Q: The target is the ribonuclease E inhibitor RraB from Rheinheimera baltica.

Target sequence: QYGSGCETNPRTRRSAPRGESLCLCSLMISSKIDRLANSGIDISGFHELEFEFYVVGKAKLPSLAAEFYHPDNSMRVSTQKHPNGFGYSFRLRIDGILQEKDIAKTLVWLNNVANEHSVILENWRVVQKT

Starting nanobody, numbered sequentially along the chain: QVQLQESGGGLVQPGGSLRLSCAASGLTSDNYVVGWFRQAPGKEREFVAMILLLFDTTDYADSVKGRFTISRDNGKNTVYLQMDSLKPEDTAVYYCAAVEVRPEAILGPEPEVSWGQGTQVTVSS

The two are predicted to dock like this:
């Protein structure tokens, strides 16, 4: 999944560039971390990370949530209607570090979960205090 | 640019059927959700049905489950809404809508919903 080129969602891997899914390429991850640092985030240390899935079909929500159930609350999930009026935003919060290798491992895992459930891993972000 | 054209509306008696079509152009991949909303006079536009083209997964408003079916044509960007067992309360203008599912959209332009012009469905005896 990592190499000189950026790989997209497996179903769109050979699609035109305008067909987009979350890019797992190390260059894209590093660029996002650089943008976070330039915005003033202290990229050392632990952060609360939020991963967002785009879900069509209410019935998928319980099964997706079951992938992330853990009694120690290390993985926290929430669901809301998507702001675009279609479907649901399923959000997963976990603690992690802003290192390319660690983010890449998480994105590979989460993209595999997304494909197994026929949902789309849409985005990830750092949860910031307001 | 995504463009959507609805067709198939009309007048039908209660219990009847209609099939709406939404011809979509400008879809560059299967990373789109396409669906239907409807608006009756004096009411807010409400969700009816949707399909995520990448996986052909669907969802429906509770009020239409079991009566309406959304589908797509193989190899074409046409989405259909088959409406069976129609009731007077289904009377509305039906709008096709589409939106791209964009990873990392925070730094680019946010995807906006594209809307068709609407097609009238009237269920009356």
């Amino acid at each position: 999944q990592y190499g000189s080129g950026c790989e997209t969602n497996p179903r769109t891997r050979r699609s035109a560039p305008r067909g987009e899914s979350l890019c797992l390429c190390s260059l894209m991850i590093s660029s996002k971390i650089d943008r976070l640092a330039n915005s003033g985030i202290d990229i050392s240390g632990f952060h609360e990370l939020e991963f967002e899935f785009y879900v069509v079909g209410k019935a998928k929500l319980p099964s997706l949530a079951a992938e992330f159930y853990h009694p120690d609350n290390s993985m926290r999930v929430s669901t809301q209607k998507h702001p675009n009026g279609f479907g649901y935003s399923f959000r997963l919060r976990i603690d992690g570090i802003l290192q390319e290798k660690d983010i890449a491992k998480t994105l590979v895992w989460l993209n595999n979960v997304a494909n197994e459930h026929s949902v789309i891993l849409e985005n990830w972000r750092v949860v910031q205090k307001t | 640019q995504v463009q959507l054209q609805e067709s198939g509306g009309g007048l039908v008696q209660p219990g009847g059927s209609l099939r709406l079509s939404c011809a979509a152009s400008g879809l560059t991949s299967d990373n789109y959700v396409v669906g239907w909303f409807r608006q009756a006079p004096g009411k807010e536009r409400e969700f009816v049905a949707m399909i995520l083209l990448l996986f052909d997964t669907t969802d429906y408003a509770d009020s239409v489950k079991g009566r309406f079916t959304i589908s797509r044509d193989n190899g074409k960007n046409t989405v259909y809404l088959q409406m069976d067992s129609l009731k007077p309360e289904d009377t509305a203008v039906y709008y096709c809508a589409a939106v791209e599912v964009r990873p990392e959209a925070i730094l680019g332009p946010e995807p906006e919903v594209s809307w068709g012009q609407g097609t009238q469905v009237t269920v009356s005896s």

A: Every structure and effect on binding here is computed, not measured.

Q: Following F55N/D59Y, how does the binder compare with the starting design, our first template?

A: It is predicted to bind far worse. In the template's CDR2, F55 rests against target S118 and V119, and D59 against target G57. The mutant has no reliable pose, so lost aromatic packing at 55 and crowding at 59 are only possible explanations.

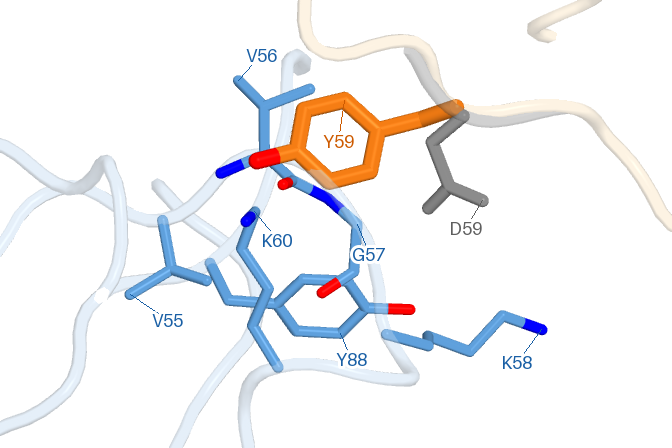
D59Y overlaid on the earlier pose near target G57 and K58, with the old side chain gray, the new one orange and target residues blue. Throughout, dashed lines are the polar contacts of just the one model drawn; the discussion ignores those that don't recur across predictions.

Q: Consider L52R/V113A. Does it raise, lower or preserve binding?

A: It lowers predicted binding sharply. L52 in CDR2 lies against target V56 and I120, and V113 in CDR3 against target N84. The mutant cannot be placed with confidence. Arginine would bring charge to a hydrophobic patch and alanine would reduce packing, but their effects cannot be separated.

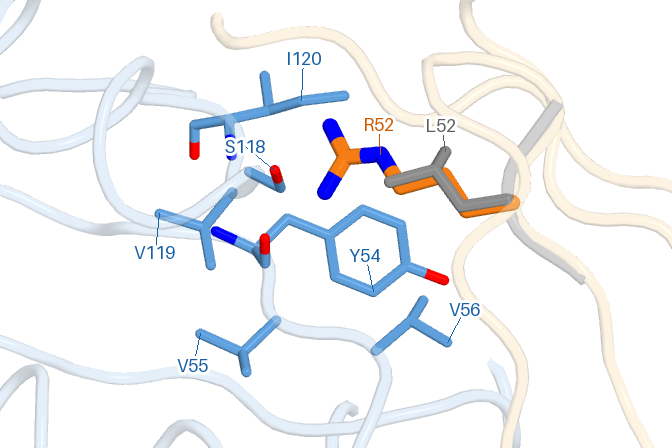
L52R overlaid on the earlier pose near target V56 and I120.

Q: True or false: F55M/V113H would outperform the template.

A: False, it is expected to underperform badly, with no dependable pose. Methionine replaces the flat ring beside target S118 and V119 with a flexible chain, while histidine is larger and more polar than the valine beside target N84. Either could spoil the fit.

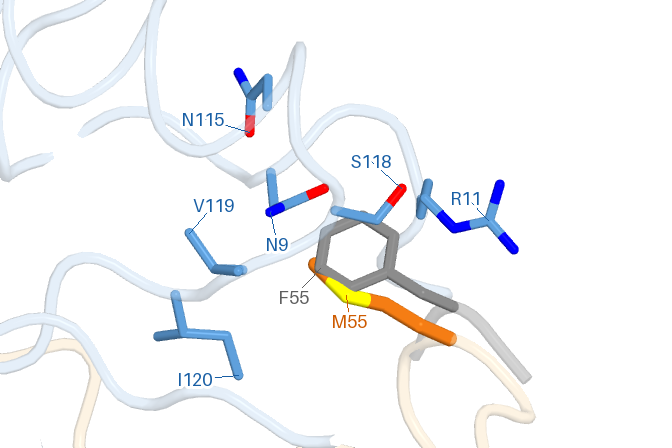
F55M with target S118, V119 and I120.

Q: Rate D59W/I106Y as positive, negative or null for affinity.

A: Strongly negative, by prediction, and the pose is uncertain. Tryptophan may be too large for the spot against target G57. I106 in CDR3 has no steady target contact, though a tyrosine there could still alter the loop.

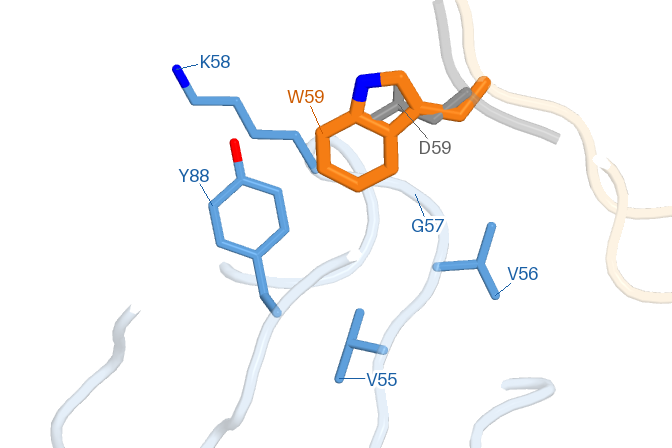
D59W with target V56, G57 and K58.

Q: Is F55D/D59E a stronger or weaker binder than the template?

A: Weaker in the model, again without a trustworthy pose. D59E keeps the charge beside target G57 but lengthens the side chain. F55D puts a small acid where a ring meets target S118 and V119, a more drastic change, though neither substitution is isolated.

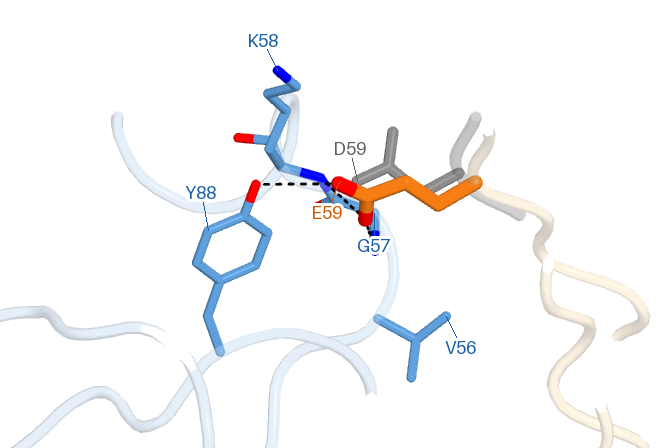
D59E with target G57 and K58.

Q: Does D59R/E104D sacrifice binding strength?

A: Yes, a great deal of predicted strength. D59R reverses a charge near target K58, which could cause repulsion. E104D shortens a CDR3 residue that touches target L22 and forms a backbone hydrogen bond with target E122. With no credible pose for the mutant, the cause stays open.

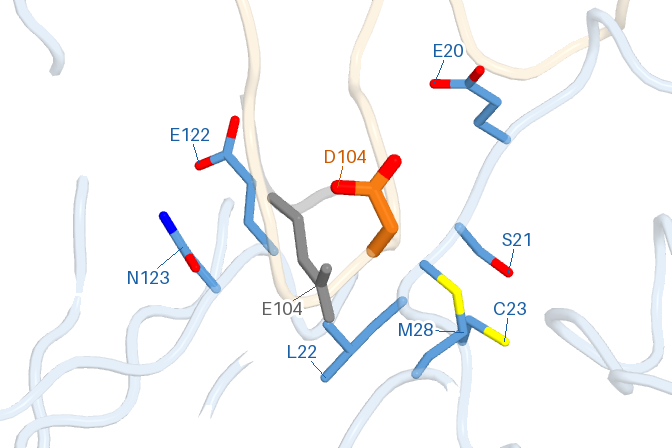
E104D overlaid on the earlier pose near target L22 and E122.

Q: Following N31R/P103K, how does the binder compare with the template?

A: It is predicted to bind better and becomes the template. N31 in CDR1 has no steady contact, whereas R31 forms a salt bridge with target E20. In CDR3, P103 sits against target S21 and L22, while K103 only grazes target E122.

The pose also shifts. Binder V33 reaches target V56, and binder D56 forms a salt bridge with target R18, although binder R72 comes near that same positive charge. The new charge pairs plausibly help, but neither substitution can take sole credit.

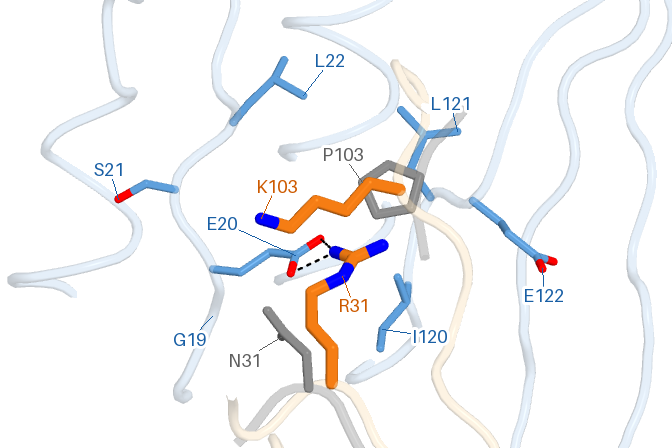
N31R and P103K with target E20, S21, L22 and E122.

Q: Consider L52I. Does it raise, lower or preserve binding?

A: It lowers it in the prediction. Isoleucine touches target V56 and I120 just as leucine does, and binder T57 even gains a hydrogen bond to target K60. The contacts do not explain the loss; branching nearer the backbone may fit less well.

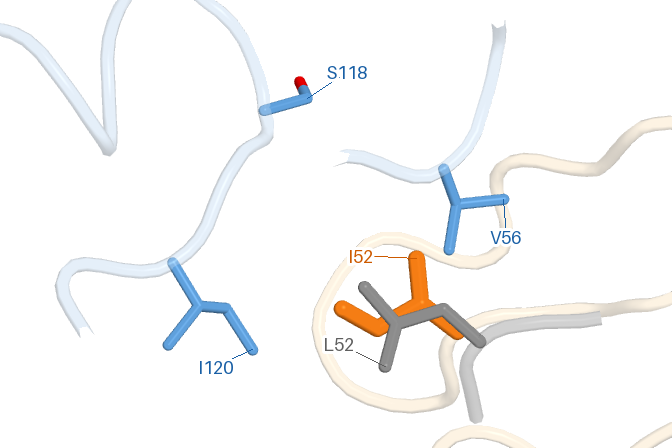
L52I with target V56 and I120.

Q: True or false: R31Y would outperform the template.

A: False, the two are predicted to tie, so R31 stays. Tyrosine gives up the salt bridge to target E20 and lies against target I120 instead. Binder V33 loses target V56, and binder D56 loses its pairing with target R18. The new hydrophobic contact may compensate, which suggests these salt bridges are replaceable.

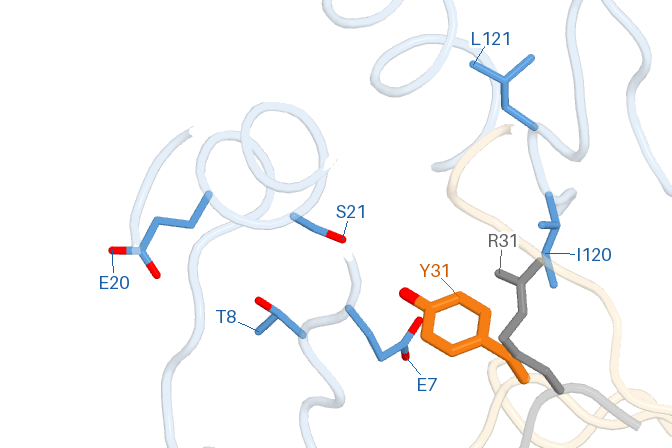
R31Y with target E20 and I120.

Q: Rate E104F as positive, negative or null for affinity.

A: Positive, according to the model, and it is carried forward. In the template, E104 lies against target N123 and W124, with a backbone hydrogen bond to target E122. Phenylalanine instead settles among the target's leucines L22, L24, L107 and L121. Covering that hydrophobic surface apparently outweighs losing the hydrogen bond and binder V33's contact with target V56.

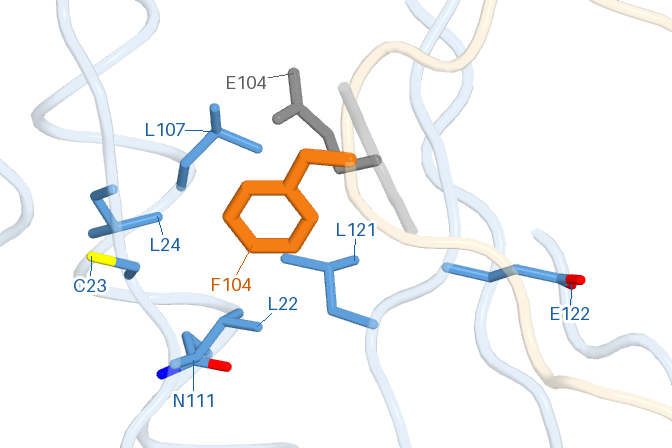
E104F with target L22, L24, L107 and L121.

Q: Is K103P/L107Q a stronger or weaker binder than the template?

A: Stronger, as predicted, and both substitutions join the template. The restored proline only brushes target E122, as the lysine does. Binder L107 in CDR3 leans on target R35, whereas Q107 just skims target K32.

The gains lie elsewhere. Binder A105 forms a backbone hydrogen bond with target E122, binder F55 reaches target R18, and binder V99 reaches target N84. Binder R102 also no longer sits near the like-charged target R125. Proline may stiffen CDR3 in a useful shape, but glutamine's share is unknown.

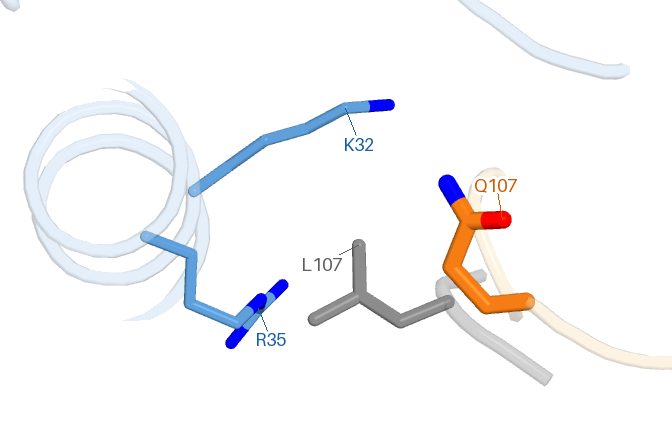
L107Q with target K32 and R35.

Q: Does M50Q/E110H sacrifice binding strength?

A: Yes, predicted strength falls. M50 in CDR2 fits against target V56, F86 and G87. Glutamine keeps V56 and F86 and hydrogen-bonds to the G87 backbone, but is more polar. In CDR3, H110 removes E110's like-charge pairing with target E122, yet loses target P83 and makes only glancing contacts.

Binder D56, D59 and V113 also lose their links to target R18, the K58 backbone and F86, respectively. These losses may outweigh the gains, whichever substitution causes them.

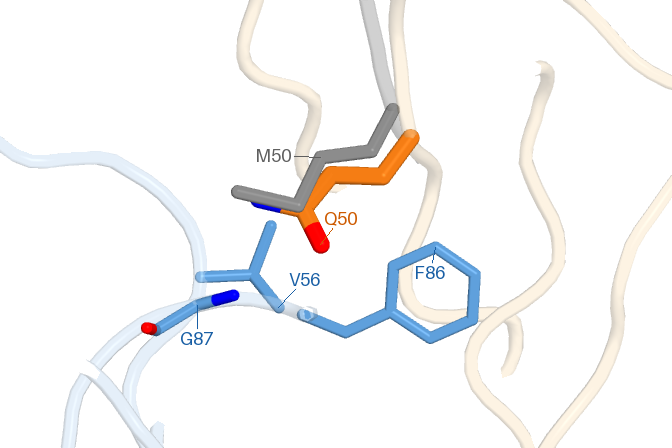
M50Q with target V56, F86 and G87.

Q: Following F104Y, how does the binder compare with the template?

A: It is expected to bind worse. F104 now touches target L22, M28, L107, L121, E122 and N123. Tyrosine forms backbone hydrogen bonds with L121 and E122 but leaves L22, M28 and N123. Binder F55 also loses target R18 and G19, and binder V99 loses target N84. The hydroxyl probably suits this hydrophobic pocket poorly.

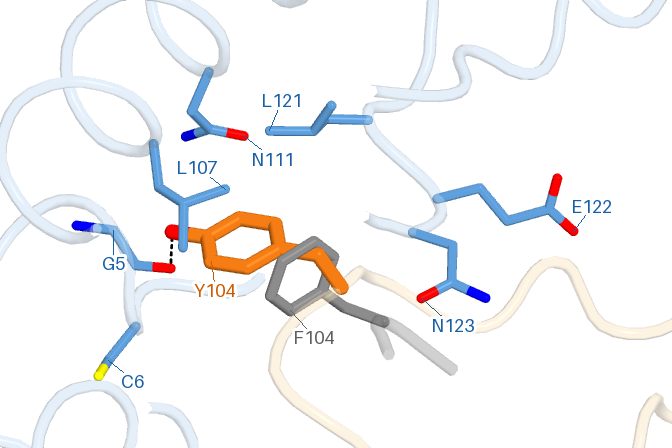
F104Y with target L107, L121 and E122.

Q: Consider F104G/A105S. Does it raise, lower or preserve binding?

A: It lowers modelled binding greatly. Glycine makes a backbone hydrogen bond with target E122 but has no side chain for the pocket, and S105 lacks A105's bond to that residue. Binder I106 picks up target M28, while binder R31 loses target E20 and binder F55 loses target R18. Removing the ring is the likeliest cause, though serine may contribute.

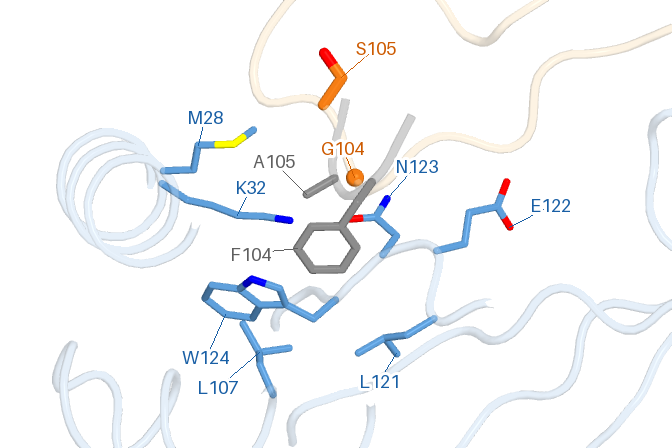
F104G and A105S with target M28, L107, L121 and E122.

Q: True or false: D59P/A97M would outperform the template.

A: False, it is predicted to fall far short, and no convincing pose emerges. D59 touches target G57 and hydrogen-bonds to the target K58 backbone, a bond that proline could disrupt. A97 in CDR3 lies against target F86, where methionine may not have room.

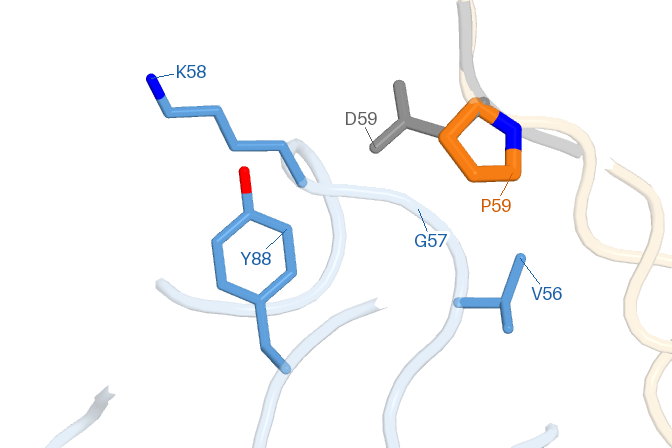
D59P overlaid on the earlier pose near target G57 and K58.

Q: Rate F55Y as positive, negative or null for affinity.

A: Null, most likely, in the prediction, so F55 stays. Tyrosine keeps the ring's contacts with target R18, G19, S118 and V119, and adds hydrogen bonds involving target R18, N115 and the V119 backbone. These may merely repay the cost of taking polar groups out of water.

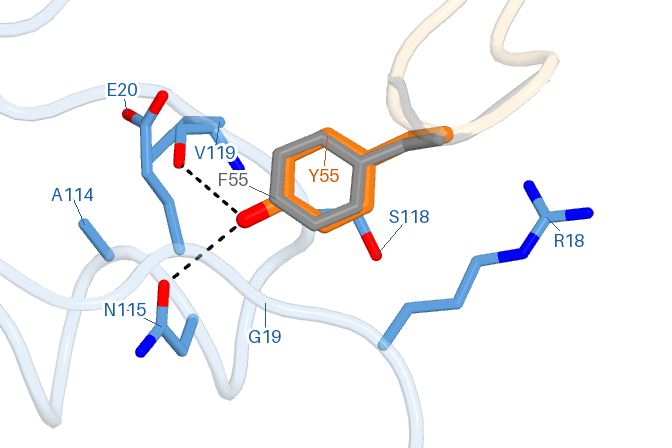
F55Y with target R18, N115, S118 and V119.

Q: Is F104W a stronger or weaker binder than the template?

A: Weaker, by prediction. Tryptophan reaches target I29 and forms backbone hydrogen bonds with target L121 and E122, but loses target L22 and M28. Binder F55, D56 and V99 also lose target G19, R18 and N84, respectively. As with tyrosine, the larger side chain seems to sit differently and unsettle other contacts.

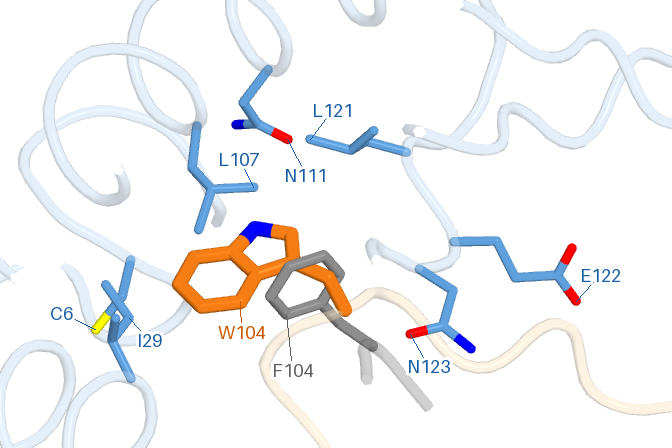
F104W with target I29, L107, L121 and E122.

Q: Which design is best overall?

A: The N31R/E104F/L107Q mutant, which has a confidently modelled interface and is predicted to bind far better than the start.

Its sequence: QVQLQESGGGLVQPGGSLRLSCAASGLTSDRYVVGWFRQAPGKEREFVAMILLLFDTTDYADSVKGRFTISRDNGKNTVYLQMDSLKPEDTAVYYCAAVEVRPFAIQGPEPEVSWGQGTQVTVSS

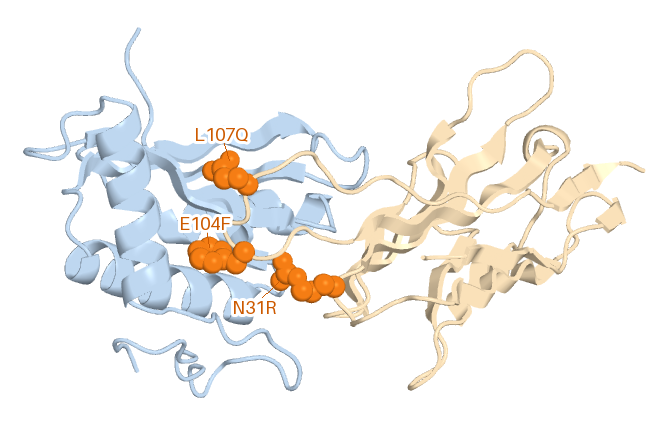
The final complex, with the target pale blue, the binder pale orange and side chains that differ from the start as orange spheres.

Q: What does this target want from a binder?

A: The predictions favor hydrophobic side chains of the right shape. Binder position 104 prefers phenylalanine against target L22, M28, L107 and L121. Position 52 prefers leucine against target V56 and I120, and 55 accepts phenylalanine or tyrosine beside target S118 and V119. Binder V33, F37, M50, A97, V99 and V113 surround target F86, though none is changed alone.

Among the polar contacts, the favored design has binder D59 bonded to the target K58 backbone, D56 paired with target R18, and A105 bonded backbone to backbone with target E122. Position 31 takes either arginine for target E20 or tyrosine for target I120. P103 with Q107 is favored as a pair.

The predictions argue against tyrosine or tryptophan at 104 and isoleucine at 52. They also caution against removing the ring at 55 or 104, or replacing D59, although that evidence comes only from double mutants. Extra hydrogen bonds bring no predicted gain here when they come at the expense of hydrophobic packing.